# Antibody Fv variants against PRTRC system protein C

The target is bacterial PRTRC system protein C: MAIQTTTLTRSFSYGGMTLPDPGKSLSLEDVRDVYAAAYPELVSASIEGPEKRGDNLIYTFKKGVGTKG

The starting Fv, numbered sequentially along each chain, is: VH: EVQLVESGGGLVQPGGSLRLSCAASGFTGREPMMNWVRQAPGKGLEWVGEIISLPNGNTTHYAESVKGRFTISRDDSKNSLYLQMNSLKTEDTAVYYCARMEPVPGSGGFGIWVMDPWGQGTTVTVSS VL: DIVMTQTPLSLSVTPGQPASISCKSSQSLDHPVLPPNLNWVLQKPGQSPQRLIYEASNRASGVPDRFSGSGSGTDFTLKISRVEAEDVGVYYCMQGDVPYTFGQGTKLEIK

A model of the two together, with the target as the first chain:
């Protein structure tokens, strides 16, 4: 029996936008790939974080210095 | 414009199987998140399941009422989504819709996933 | 699973008059950094569902401004400021976390 505590959620950030978690079972790289369907530049983005904000973990997608449009 | 067209519905006996198809057109890229939703006669909407499609595989989730009996899959070469329904019960009688999750910008700089568009539906009748 | 409860289940409105539909969730839809993922959809007679409102209060593209949504926590409301004949149909609220769940629907009719 697990001790019930505050459940942490996660969300994602890109370009000043906060993006919801598309699926709790997805790895961070899988989430990036989901959002790459809408934001193709994310295919090669790095993933930074998390930053904790309350009960939520924020991961940030960042384009690398070598990825120019 | 994005369009979804379901097919494959029909009459089937309890315990039988049926495979529904959802053909997609008008997409300009890969559609990562698709859903099946059903509506029993005279009743409300009920989510059936989702598929999240990734370059290295698909992830699926199902409502408890269909888990273990229904399987969602897709064929990217045909832009098609499928619902394999096995061990059908009379309570599975419904119109079945496929629906896309569209990423849209929200207010205040938030991105969100919304269910749009929906297909026209295909009717499944499970009856002796 | 989050249970969504709509009231009323049926509503008969004189054209030009307002309508209001309540949707209550069995647990808070508040998120620490995101708006509530509460959606409203309309199913007109003989048609498939169509998107009306997302994030509790954002109108989808093409939705007239006589539709407005509000709410937070467990209590959400859809309002139609002046009902028109084209507004007939069944309105559903839906919470947008898997497993997705819908309210029972509210049938809007013109009297």
């Amino acid at each position: 029996m697990a001790i019930q505590t505050t459940t942490l959620t996660r969300s994602f950030s890109y370009g000043g936008m906060t993006l919801p978690d598309p699926g709790k079972s997805l790895s961070l790289e899988d989430v990036r790939d989901v959002y790459a369907a809408a934001y193709p530049e994310l295919v090669s983005a790095s993933i930074e974080g998390p930053e904790k904000r309350g009960d939520n973990l924020i991961y940030t997608f960042k384009k690398g210095v070598g990825t120019k449009g | 414009e994005v369009q979804l067209v379901e097919s494959g519905g029909g009459l089937v006996q309890p315990g039988g199987s049926l495979r529904l198809s959802c053909a997609a057109s008008g997409f300009t890229g890969r559609e990562p998140m698709m859903n099946w939703v059903r509506q029993a006669p005279g009743k409300g909407l009920e989510w059936v399941g989702e598929i999240i499609s990734l370059p290295n595989g698909n992830t699926t989730h199902y409502a408890e009422s269909v888990k273990g009996r229904f399987t969602i899959s897709r064929d990217d070469s045909k832009n098609s989504l499928y619902l394999q329904m096995n061990s059908l019960k009379t309570e599975d009688t419904a119109v079945y819709y496929c629906a896309r999750m569209e990423p849209v910008p929200g207010s205040g700089g938030f991105g969100i996933w919304v269910m749009d568009p929906w297909g026209q539906g295909t009717t499944v009748t499970v009856s002796s | 699973d989050i249970v969504m409860t709509q009231t009323p289940l049926s509503l008969s409105v004189t054209p030009g008059q307002p309508a209001s539909i309540s949707c209550k969730s069995s647990q808070s839809l508040d998120h620490p950094v995101l708006p509530p993922n509460l959606n409203w959809v309309l199913q007109k007679p003989g048609q498939s569902p169509q998107r009306l409102i997302y994030e509790a209060s954002n109108r989808a593209s093409g939705v007239p401004d006589r539709f407005s949504g509000s709410g937070s926590g467990t209590d959400f409301t859809l309002k139609i400021s002046r009902v028109e004949a084209e507004d007939v149909g069944v309105y559903y609220c839906m919470q947008g976390d898997v497993p997705y769940t819908f309210g029972q629907g509210t049938k809007l009719e013109i009297k």

All structures and binding outcomes described here are predicted by computation rather than measured.

## Light P32T

Light P32, in CDR-L1, rests against target N56. With threonine there, predicted association is disfavored relative to the starting design, which serves as the template until a candidate surpasses it. No reliable pose emerges, but proline may be needed to hold the loop's shape.

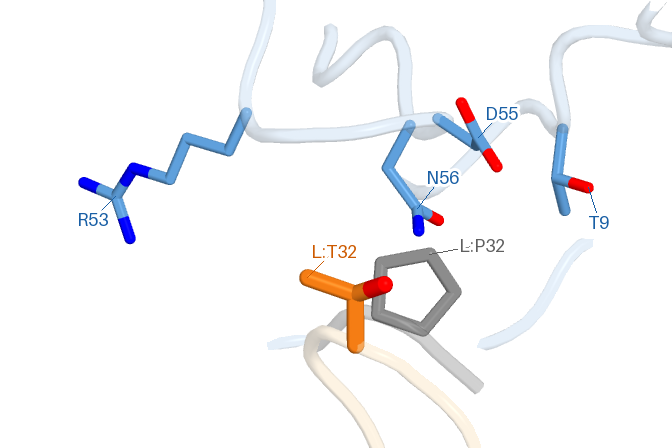
Light P32T near target T9, R53 and N56, with the old side chain gray, the new one orange and target residues blue. Only one of the repeated predictions is pictured each time, with dashes for its possible hydrogen bonds; the text follows the consensus of the predictions, so the two can differ.

## Heavy I52L

Heavy I52, in CDR-H2, contacts target loop residue L26. In brief, the prediction for leucine is far worse. The candidate cannot be placed with confidence; since both residues are hydrophobic and equal in size, the position of the branch probably matters.

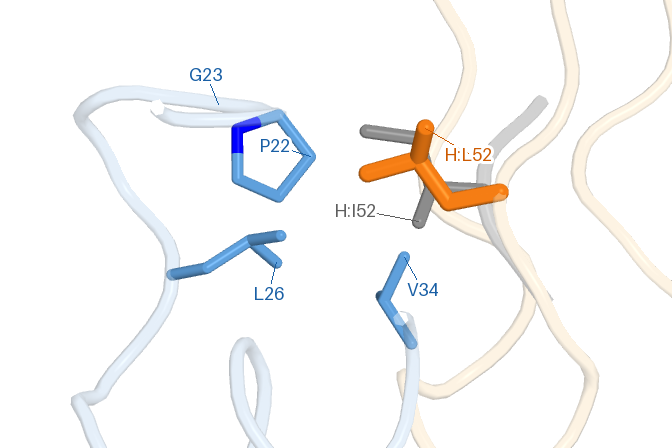
Heavy I52L beside target P22, L26 and V34.

## Heavy M33E

Heavy M33, in CDR-H1, lies against target P22 and V34. Glutamate is predicted to reduce affinity sharply compared with the template. Its contacts are uncertain, but burying a charge against these nonpolar residues is likely to be costly.

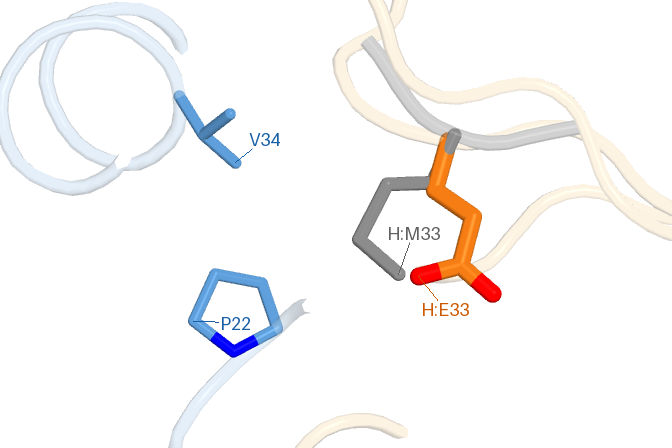
Heavy M33E with target P22 and V34.

## Heavy P32Y

Heavy P32, also in CDR-H1, meets V34 and A37 on the target helix. The computed effect of tyrosine is strongly negative for binding. No dependable pose results, and the large ring may simply not fit where proline does.

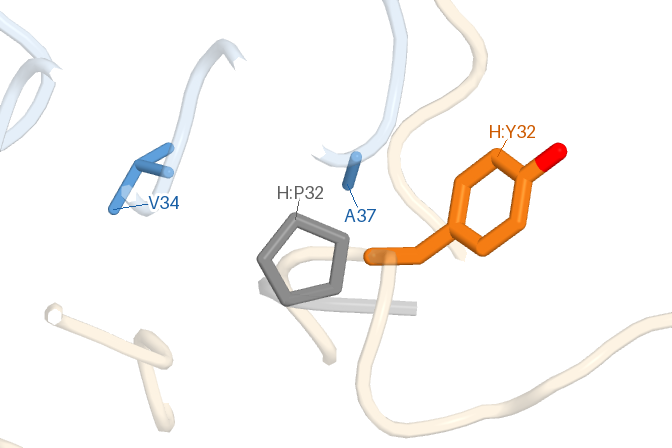
Heavy P32Y laid onto the earlier design's pose, beside target V34 and A37.

## Light P32I

This candidate puts isoleucine in place of the light-chain proline that touches target N56. The predicted verdict is an impaired binder. Its placement is unresolved, but polar and nonpolar replacements both fall short, suggesting that proline's backbone constraint matters more than polarity.

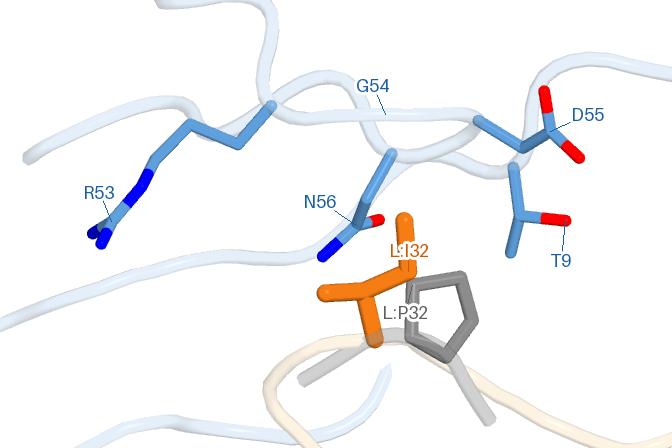
Light P32I near target T9, R53, D55 and N56.

## Heavy P55K + G111M

Heavy P55, in CDR-H2, contacts target D33, while heavy G111, in CDR-H3, pairs its backbone with that of target T18. With both edits, modelled association is strongly favored, and this candidate becomes the template.

Heavy K55 makes a backbone hydrogen bond to target D33. Heavy M111 keeps the pairing and adds contacts with target M17 and L19. Elsewhere, heavy R30 gains a salt bridge to target D33, and heavy P103 loosens from target A38. Methionine plausibly covers a hydrophobic patch while lysine suits the acidic helix, but neither edit can be credited alone.

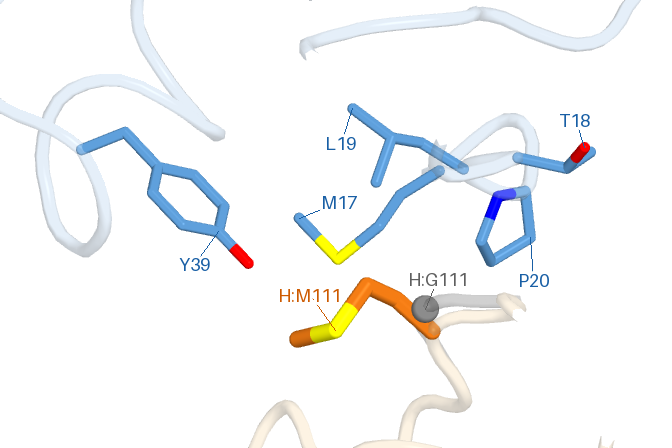
Heavy G111M among target M17, T18, L19 and Y39.

## Heavy N56K

Heavy N56, in CDR-H2, has no consistent contact with the target. In a word, the prediction for lysine is better, and the edit joins the template. Heavy K56 forms a salt bridge with target D30, so charge complementarity is the likely reason. Heavy R30 also gains contact with target A37, and heavy W113 with target P22.

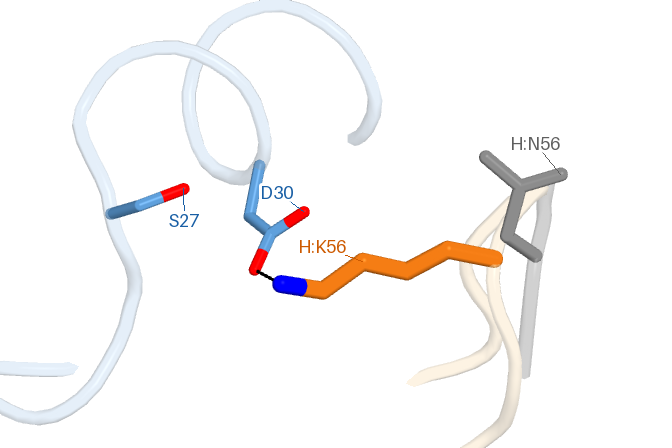
Heavy N56K near target S27 and D30.

## Heavy P105L

Heavy P105, in CDR-H3, only grazes target M17. Leucine is predicted to roughly preserve affinity, and the template stands. Leucine engages target M17 more fully and heavy M111 reaches target Y35, but heavy W113 loses target P22. These changes may offset one another.

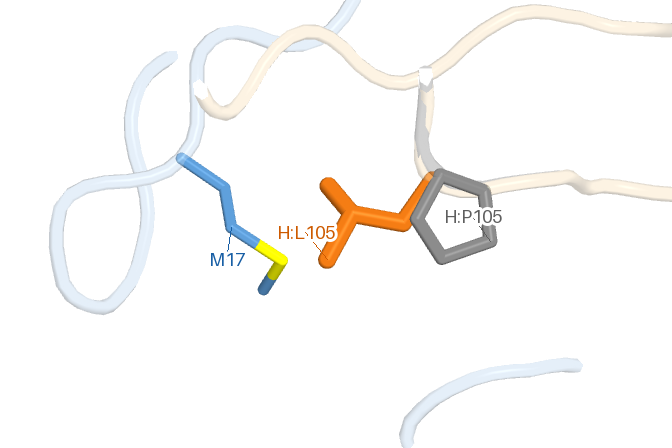
Heavy P105L beside target M17.

## Heavy W113G

Heavy W113, in CDR-H3, lies among target P20, P22, V34 and Y35, and hydrogen-bonds to that tyrosine. The computed outcome for glycine is negative for binding. Glycine holds no lasting contact, heavy G109 and M111 lose their backbone bonds to target T18, and the methionine leaves target L19. The tryptophan thus appears to brace the loop as well as cover nonpolar surface.

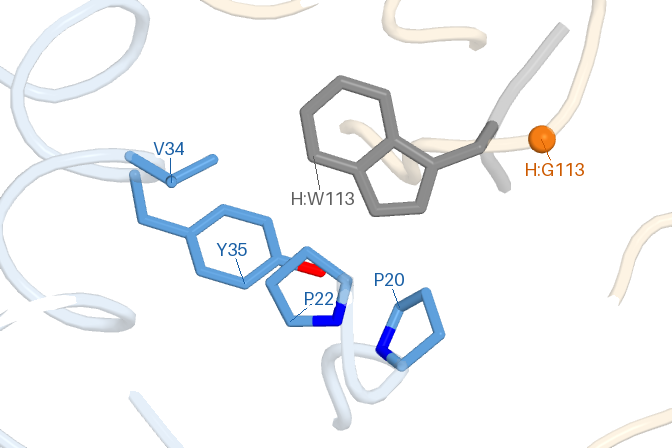
Heavy W113G with target P20, P22, V34 and Y35.

## Light V33H

Light V33, in CDR-L1, makes only glancing contact with target S11, T18 and N56. For histidine, the predicted verdict is a severely impaired binder. There is no trustworthy pose, so contacts cannot explain the loss.

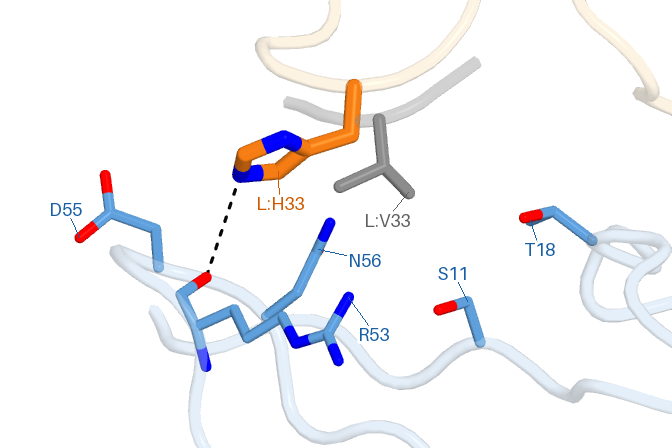
Light V33H near target S11, T18, R53 and N56.

## Light V33S

Serine replaces the same valine at the fringe of target S11, T18 and N56. Predicted association is strongly disfavored relative to the template. Yet serine hydrogen-bonds to target N56, and light P32 gains contact with target T9, so the contacts do not account for the result. Since larger and smaller polar residues both fare badly, valine may support the loop through its shape and hydrophobicity.

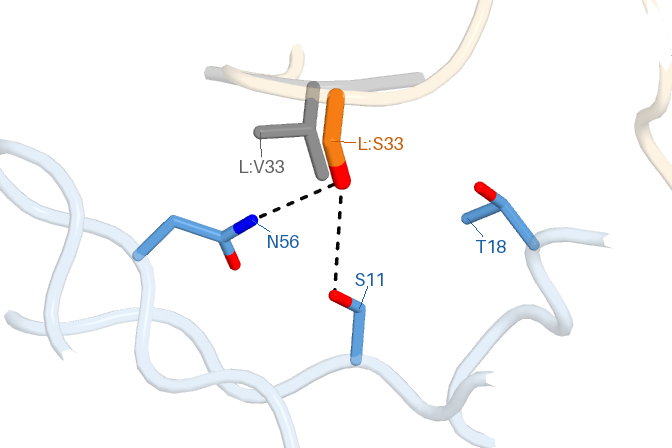
Light V33S beside target S11, T18 and N56.

## Heavy R30W

Heavy R30, in CDR-H1, forms a salt bridge with target D33, hydrogen-bonds to its backbone and touches target A37. Put briefly, tryptophan is predicted to be far worse. It retains only the alanine contact, and heavy K55 loses its bond to target D33. Bulk apparently cannot replace arginine's polar interactions.

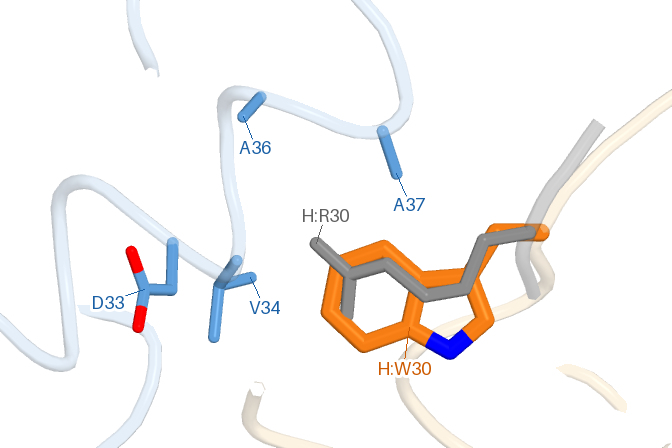
Heavy R30W against target D33, V34, A36 and A37.

## Heavy G109N

Heavy G109, in CDR-H3, shares a backbone hydrogen bond with target T18. Asparagine is expected to leave affinity about unchanged and is not carried forward. The bond persists, presumably because it needs no particular side chain, although heavy W113 loses contact with target P22.

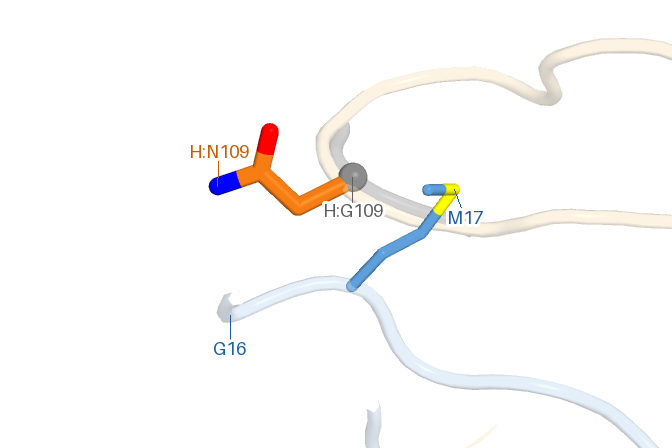
Heavy G109N near target G16 and M17.

## Heavy R30I

Isoleucine replaces the heavy-chain arginine that engages target D33 and A37. Against the template, the computed outcome is strongly negative for binding. Isoleucine makes no stable contact, and heavy W113 parts from target P22. As with tryptophan, the missing charge and hydrogen bond are the likely cause.

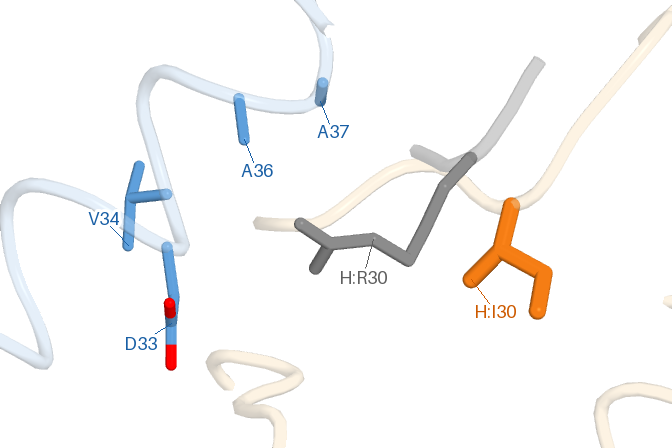
Heavy R30I beside target D33 and A37.

## Heavy R30N + M111N

Heavy R30 engages target D33 and A37, while heavy M111 touches target M17, L19 and Y39 and pairs with the target T18 backbone. With asparagine at both positions, the predicted verdict is a greatly impaired binder. The pose is uncertain. Loss of the charge, the hydrophobic contact or both could be responsible.

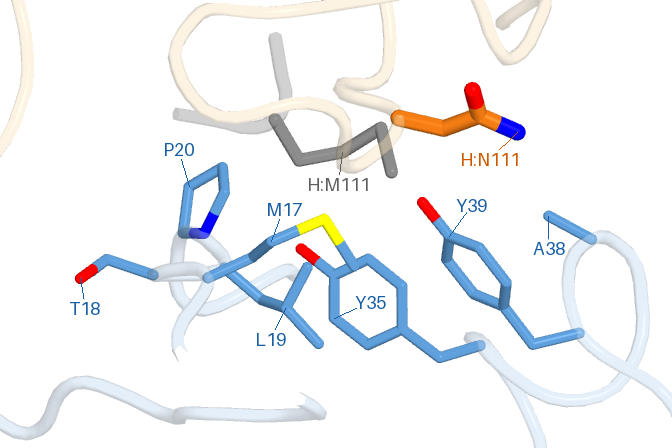
Heavy M111N among target M17, T18, L19 and Y39.

## Heavy P105F

Phenylalanine replaces heavy P105, which brushes target M17. Modelled association is on par with the template, so proline stays. The ring contacts target M17 and Y39, and heavy M111 gains target Y35, while heavy W113 loses target P22. As with leucine, added contact here seems to bring no net benefit.

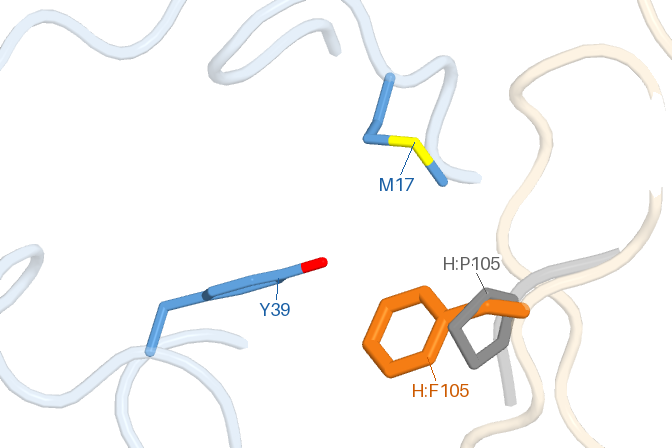
Heavy P105F with target M17 and Y39.

## Heavy P103L

Heavy P103, in CDR-H3, scarcely reaches target A38. In a word, the prediction for leucine is better, and the edit is kept. Leucine settles against target Y35, plausibly extending hydrophobic coverage of the helix. Heavy R30 also fits more closely against target D33 and light H31 hydrogen-bonds to target T9, while heavy W113 loses target P22, so part of the gain may be indirect.

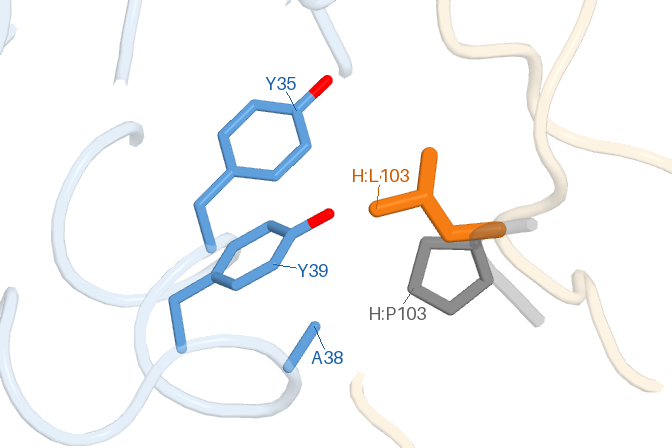
Heavy P103L near target Y35, A38 and Y39.

## Heavy P55K + N56K + P103L + G111M

The best design overall carries these four edits and has a confidently modelled interface. It is predicted to bind far better than the start.

Its sequence is: VH: EVQLVESGGGLVQPGGSLRLSCAASGFTGREPMMNWVRQAPGKGLEWVGEIISLKKGNTTHYAESVKGRFTISRDDSKNSLYLQMNSLKTEDTAVYYCARMELVPGSGGFMIWVMDPWGQGTTVTVSS VL: DIVMTQTPLSLSVTPGQPASISCKSSQSLDHPVLPPNLNWVLQKPGQSPQRLIYEASNRASGVPDRFSGSGSGTDFTLKISRVEAEDVGVYYCMQGDVPYTFGQGTKLEIK

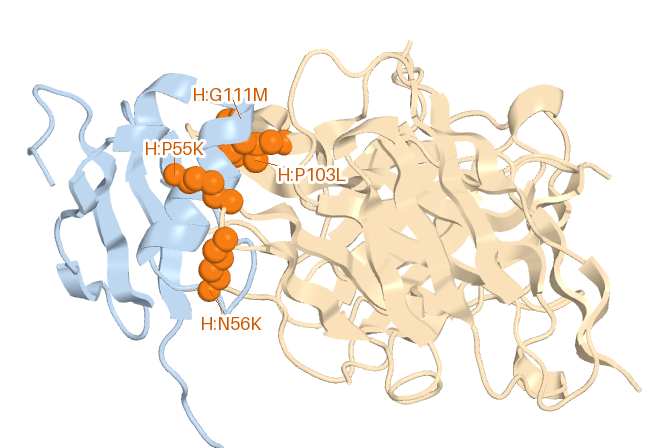
The whole final complex, with the target pale blue, the binder pale orange and the side chains that differ from the start as orange spheres.

## What the predictions favor

At target D30 and D33, the predictions favor long, positively charged side chains: arginine at heavy 30 and lysine at heavy 56. Lysine at heavy 55 fits this pattern, although its benefit is never separated from that of heavy M111.

Across the target's nonpolar surface, they favor hydrophobic residues of suitable shape. Heavy W113 covers target P20, V34 and Y35, heavy L103 meets target Y35, and heavy M111 lies on target M17 and L19. Backbone bonds from heavy 109 and 111 align CDR-H3 with target T18. Heavy 105 and 109 tolerate the replacements tried, without a predicted gain.

The predictions also favor retaining heavy P32, M33 and I52 and light P32 and V33, where even a conservative edit or one at a marginal contact can be costly. They disfavor removing the heavy R30 charge or the heavy W113 ring, placing an acid against target P22 and V34, adding aromatic bulk at heavy 32, and making light 33 polar.